# Designing a minibinder against y4jC

The target is the uncharacterized protein y4jC from Sinorhizobium fredii.

Target sequence: MIGPSRGLRIMVATQPVDFRRGMNGLVALVGSALLADPYCGDIFVFRAKRCDRLRCIYWDGSGMILSTKWLESGKFIFPPVKDGALHMSPEEFSLLVAGLDWTRVKRKPVKRPTKVA

Starting binder sequence: MTEEELKKVKELKKRLPNINAILEVAVMISRVSKPYQPVTDEYVKDLIYGLVQASAQAAELQGKYTLSEKEMELLYKYFFVEFKKRMKKIEQ

All structures here are computer models, and all effects on binding are predicted from them rather than measured.

## Round 1

Does K45L/Y49W leave the binder's affinity intact?

Prediction: Affinity actually increases, and this variant becomes the parent sequence.

On binder helix 3, Leu45 keeps the lysine's contact with target Arg112 and adds Val116. Trp49, like the tyrosine, lies against target Arg112 and Pro113, and it also hydrogen-bonds to the Val110 backbone. Either the larger ring or the removal of a positive charge beside the arginine could explain the gain.

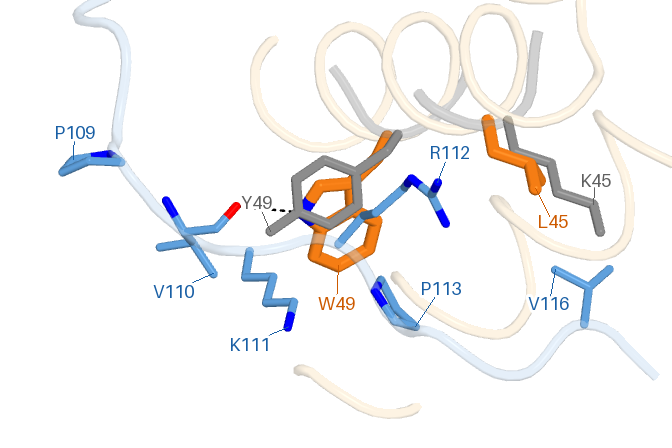
Y49W and K45L by target Val110, Arg112, Pro113 and Val116, with old side chains gray, new ones orange and target residues blue. The close-ups each come from a single predicted structure, whose polar contacts are dashed; the description keeps to bonds found in a majority of the models.

## Round 2

Does D46N/W49Y/E73D cost us anything in binding to the target?

Prediction: Yes, binding weakens, so the parent sequence stays.

Binder Asn46 cannot keep the aspartate's salt bridge to target Arg112. Tyr49 retains target Pro113 but loses Arg112 and the backbone hydrogen bond, while the shorter Asp73 on binder helix 4 no longer reaches Pro113. Any of these losses may contribute.

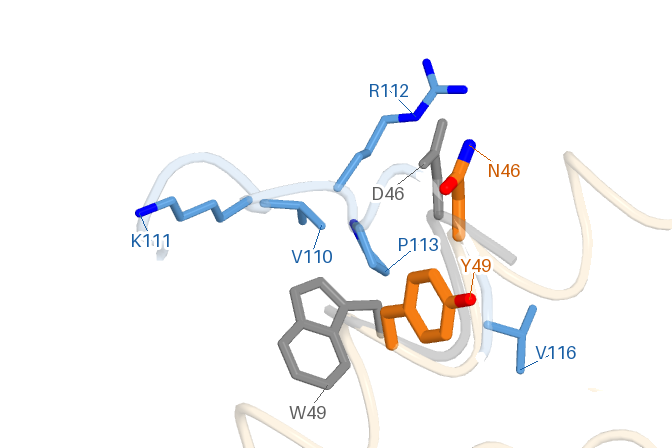
W49Y and D46N near target Val110, Arg112 and Pro113.

## Round 3

Does Q53V/S55Y/Q62E sacrifice binding strength?

Prediction: No, strength improves, and all three mutations are carried forward.

The old side chains, all on binder helix 3, only graze the target. Now Val53 rests against target Val110 and Tyr55 reaches target Leu100, while Glu62 remains peripheral. Added nonpolar contact probably helps, as may a new salt bridge between binder Glu24 and target Lys69.

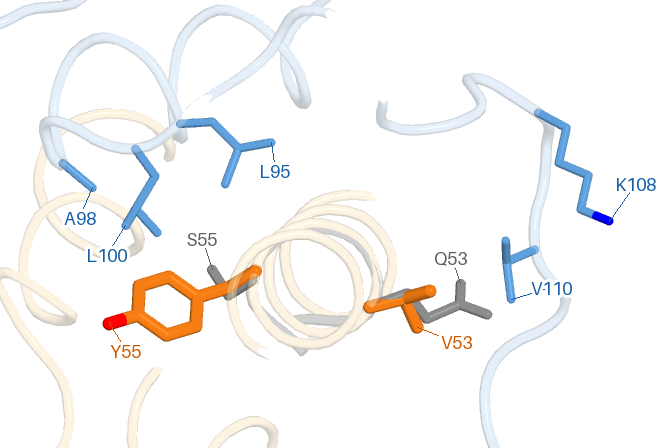
S55Y and Q53V with target Leu95, Leu100 and Val110.

## Round 4

Does R31N/W49V/Y76A leave affinity intact?

Prediction: No, affinity drops, and the mutations are set aside.

On binder helix 2, Asn31 gives up the arginine's salt bridge to target Asp60. Binder Val49 and Ala76 make no lasting contact where two aromatic rings had covered target Arg112 and Pro113. Shorter side chains seem to loosen both patches, though their shares cannot be separated.

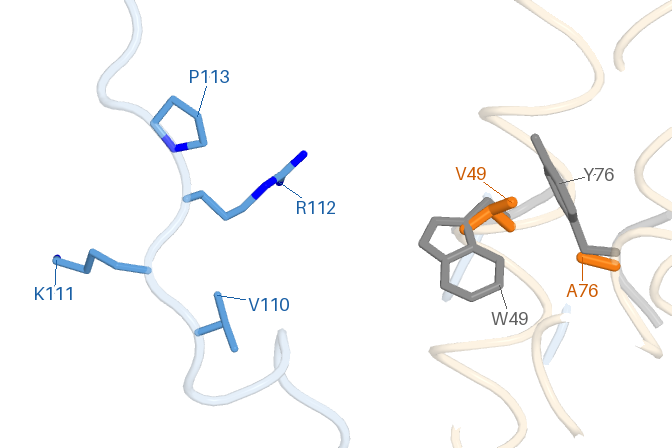
W49V and Y76A beside target Lys111, Arg112 and Pro113.

## Round 5

Does I29L/R31K/D46E cost us any binding?

Prediction: Yes, some binding is lost, and the parent sequence stands.

Binder Leu29 keeps target Pro90 but trades Leu8 for Ile43. Lys31, though still positive, loses the salt bridge to target Asp60, whereas Glu46 preserves its bridge to target Arg112. This suggests that the cost lies on binder helix 2, where shape may matter as well as chemical class.

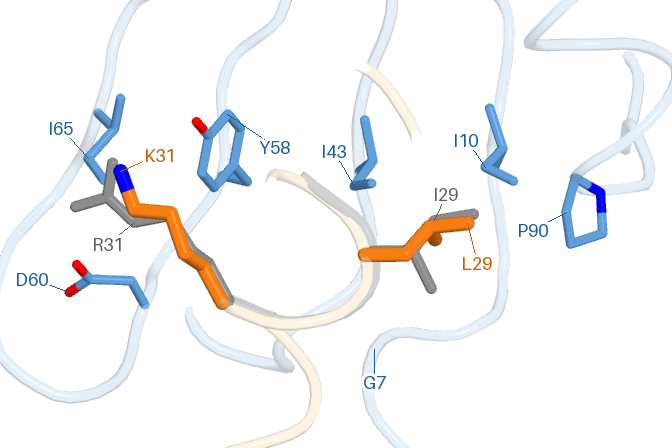
I29L and R31K among target Ile43, Asp60 and Pro90.

## Round 6

Does P35M/Y36R/K64Y sacrifice binding strength?

Prediction: No, strength improves slightly, giving a new parent sequence.

Binder Met35 extends the proline's contacts with target Asp60 and Gly61 to Gly41 and Trp59. Arg36 exchanges the tyrosine's hydrogen bond to the target's Tyr39 backbone for bonds to the Cys40 and Gly41 backbones and a salt bridge to Asp42. In a binder loop, Tyr64 meets target Leu100, where lysine had no stable partner. Repulsion between Arg36 and target Arg6 may limit the gain.

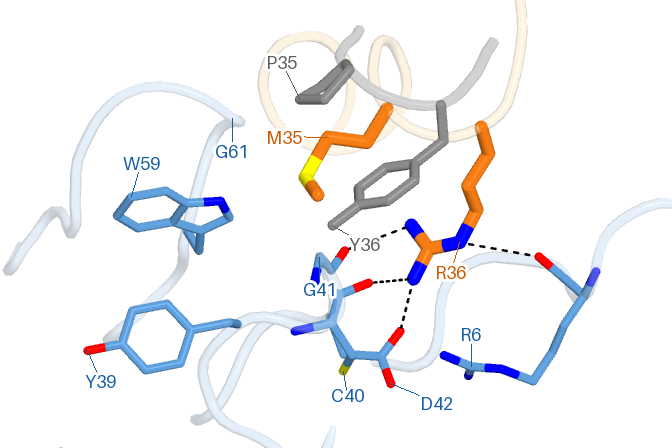
Y36R and P35M with target Arg6, Cys40, Gly41, Asp42 and Trp59.

## Round 7

Does I22T/R36N/G50H leave affinity intact?

Prediction: Yes, affinity is about the same, and the parent sequence is retained.

Binder position 22 stays off the interface. Asn36 loses the arginine's polar bonds, and binder Asp46 loses its salt bridge. However, His50 reaches target Pro4, Glu91 and Val110, where glycine offered almost nothing, which may compensate.

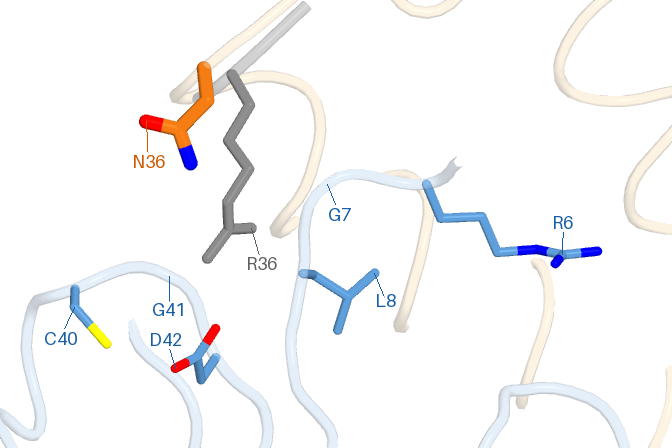
R36N near target Cys40, Gly41 and Asp42.

## Round 8

Does A21S/R31K/Y55Q cost us anything in binding?

Prediction: Yes, binding falls, so none of these is kept.

Binder Ser21 only brushes target Val97 and Ala98, against which alanine sat snugly. Gln55 retains the tyrosine's contacts and adds a hydrogen bond to target Ser94. Lys31 again fails to bridge to target Asp60, making it a plausible, though unisolated, cause.

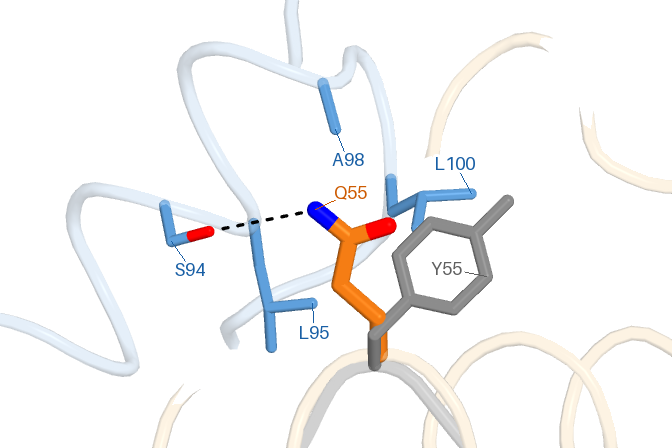
Y55Q beside target Ser94, Leu95 and Leu100.

## Round 9

Does P17L/N18V/M28W sacrifice binding strength?

Prediction: Yes, a great deal of strength is sacrificed, and the parent sequence stays.

Binder Trp28 occupies the methionine's site among target Ile43, Cys56, Tyr58 and Phe93, even hydrogen-bonding to Tyr58. Yet binder Ala21 and Val25 lose contacts, suggesting that the bulky ring displaces helix 2. In the preceding loop, Leu17 loses the proline's faint contacts and Val18 forfeits a hydrogen bond to the target's Ala98 backbone, which may also hurt.

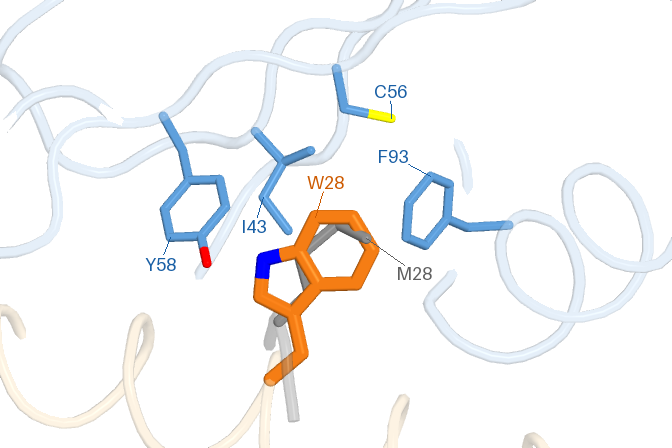
M28W among target Ile43, Cys56, Tyr58 and Phe93.

## Round 10

Does M35P/Y76L leave affinity intact?

Prediction: Yes, affinity is essentially intact, but neither mutation is adopted.

Of the methionine's partners, binder Pro35 keeps only target Gly61. Leu76 holds on to target Arg112 and swaps Pro113 for Val116. Neither methionine nor an aromatic ring appears essential at its respective position.

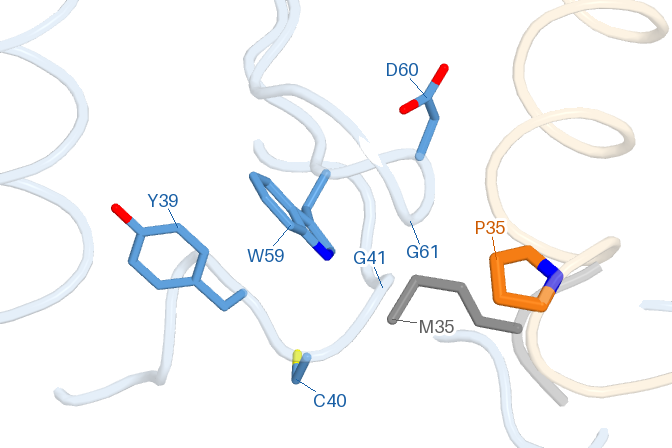
M35P near target Gly41, Trp59, Asp60 and Gly61.

## Round 11

Does L51M/E73V cost us any binding?

Prediction: No real cost; binding holds, and the parent sequence is unchanged.

Binder Met51 stays against target Glu91 and Ser94 but leaves Pro90, and Val73 only skims target Pro113, the glutamate's partner. These contacts may be minor, or offset by a new hydrogen bond from binder Lys77 to the target's Ala117 backbone.

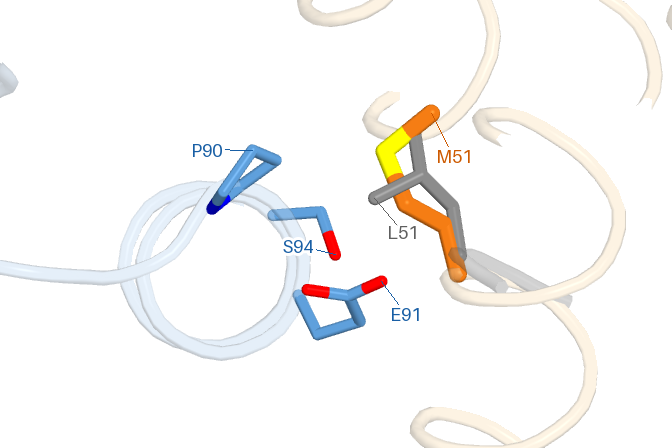
L51M with target Pro90, Glu91 and Ser94.

## Round 12

Does W49M/L51N/A58L sacrifice binding strength?

Prediction: No, strength is roughly preserved, and we keep the parent sequence.

Binder Met49 loses nearly all the tryptophan's contacts. Asn51 leaves target Pro90 but hydrogen-bonds to the Glu91 backbone, and Leu58 adds target Val105 to the alanine's Leu95 and Leu100. Gains along helix 3 may balance the missing ring.

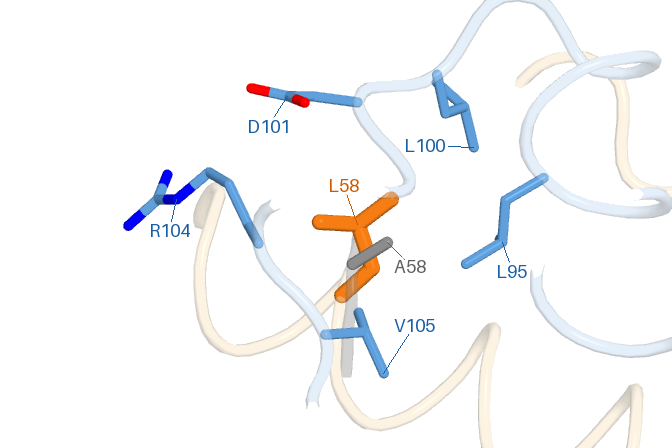
A58L beside target Leu95, Leu100 and Val105.

## Round 13

Does E11K/D46N/G50K leave affinity intact?

Prediction: Yes, affinity hardly changes, so the parent sequence remains.

Position 11, on binder helix 1, lies outside the interface. Asn46 replaces the salt bridge to target Arg112 with a hydrogen bond, which seems adequate in this combination. Binder Lys50 gains contact with target Glu91 but approaches the like-charged Arg107, effects that may cancel.

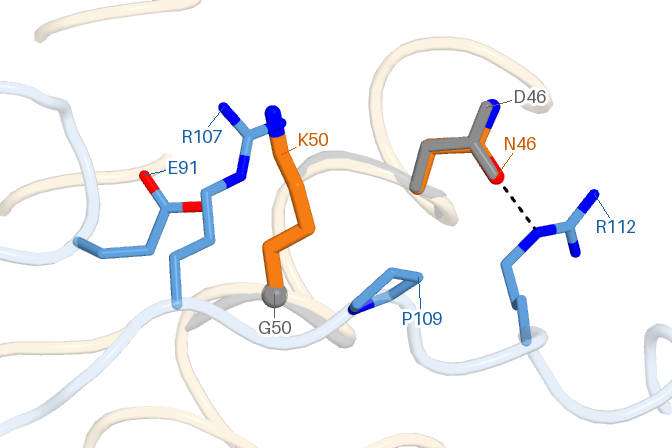
D46N and G50K near target Glu91, Arg107 and Arg112.

## Round 14

Does I22H/I29E cost us anything in binding?

Prediction: Yes, binding falls sharply, and both mutations are dropped.

Binder His22 brings a previously unengaged position into a hydrogen bond with target Ser94. Glu29 bonds to the target's Leu8 backbone but loses the isoleucine's contact with Pro90, and binder Val25, Met28 and Val32 also shed contacts. Placing a charge in this nonpolar patch probably costs more than hydrogen bonds repay, although His22 could share the blame.

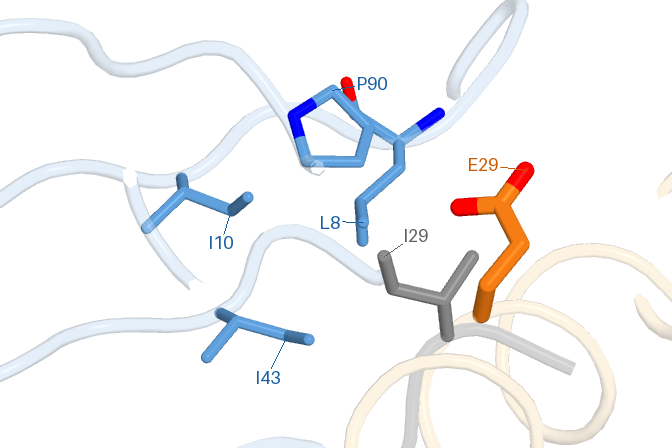
I29E among target Leu8, Ile10, Ile43 and Pro90.

## Round 15

Does A21S/G50S/E62M sacrifice binding strength?

Prediction: No, strength stays about level, and the parent sequence stands.

Binder Ser21 this time keeps target Val97 and Ala98 and hydrogen-bonds to the Ser94 backbone. Ser50 adds a hydrogen bond to target Glu91, while Met62 stays against target Leu100 and Asp101 without the glutamate's backbone bond. Such polar bonds may yield little because they compete with water.

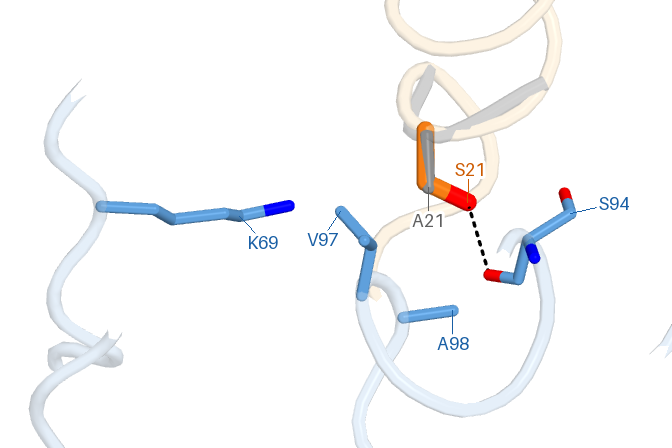
A21S with target Ser94, Val97 and Ala98.

## Round 16

Does M35Q/L51M/Y76L leave affinity intact?

Prediction: Yes, affinity is much the same, and the mutations are not carried forward.

Binder Gln35 covers most of the methionine's site and hydrogen-bonds to the target's Trp59 backbone. Met51 again lets go of target Pro90, and Leu76 of target Pro113, which supports some tolerance at these binder positions.

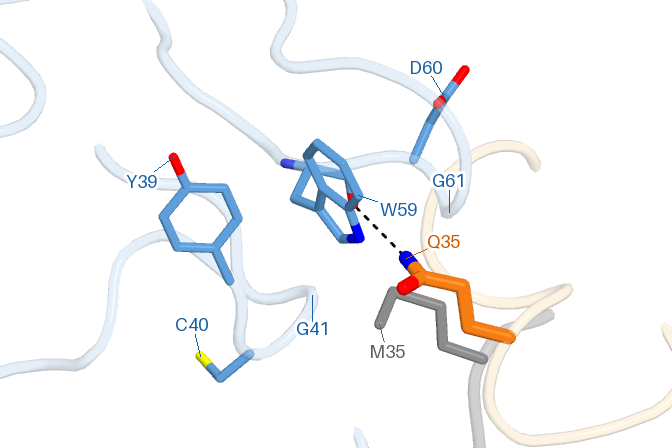
M35Q beside target Trp59, Asp60 and Gly61.

## What this target wants from a binder

The best design is the parent sequence from round 6. It carries P35M/Y36R/K45L/Y49W/Q53V/S55Y/Q62E/K64Y and is predicted to bind far better than the start, through a confidently modelled interface.

Final binder sequence: MTEEELKKVKELKKRLPNINAILEVAVMISRVSKMRQPVTDEYVLDLIWGLVVAYAQAAELEGYYTLSEKEMELLYKYFFVEFKKRMKKIEQ

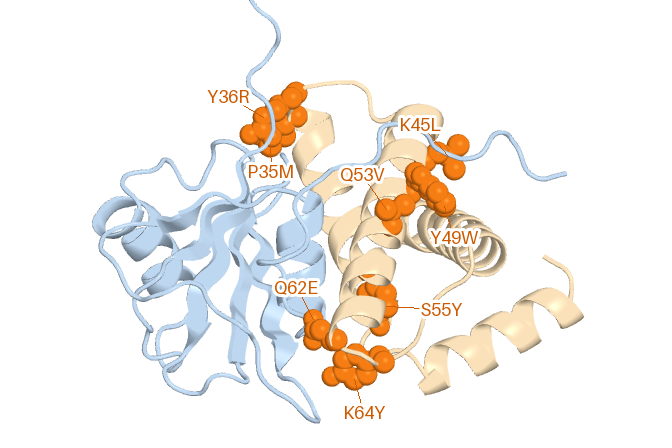
The final complex, with the target pale blue, the binder pale orange and side chains that differ from the start as orange spheres.

On binder helix 2, the predictions favor medium-sized nonpolar side chains: Val25, Met28, Ile29 and Val32 cover the patch around target Leu8, Ile43, Tyr58, Pro90 and Phe93. Beside them, binder Arg31 pairs with target Asp60, and every variant replacing it fares worse.

On binder helices 3 and 4, they favor Leu45, Trp49 and a sizeable residue at 76 against target Arg112 and Pro113, with an acidic or hydrogen-bonding partner for that arginine at 46. Binder Tyr55 and Tyr64 supply nonpolar cover for target Leu100. Binder positions 35, 36, 50 and 51 appear more permissive, and even Trp49 can be replaced when contacts grow elsewhere.

Because mutations come in groups, individual effects remain inferences. With that caution, the predictions favor avoiding a bulky ring at binder position 28, a charge at 29, lysine or asparagine at 31, and small side chains at both 49 and 76.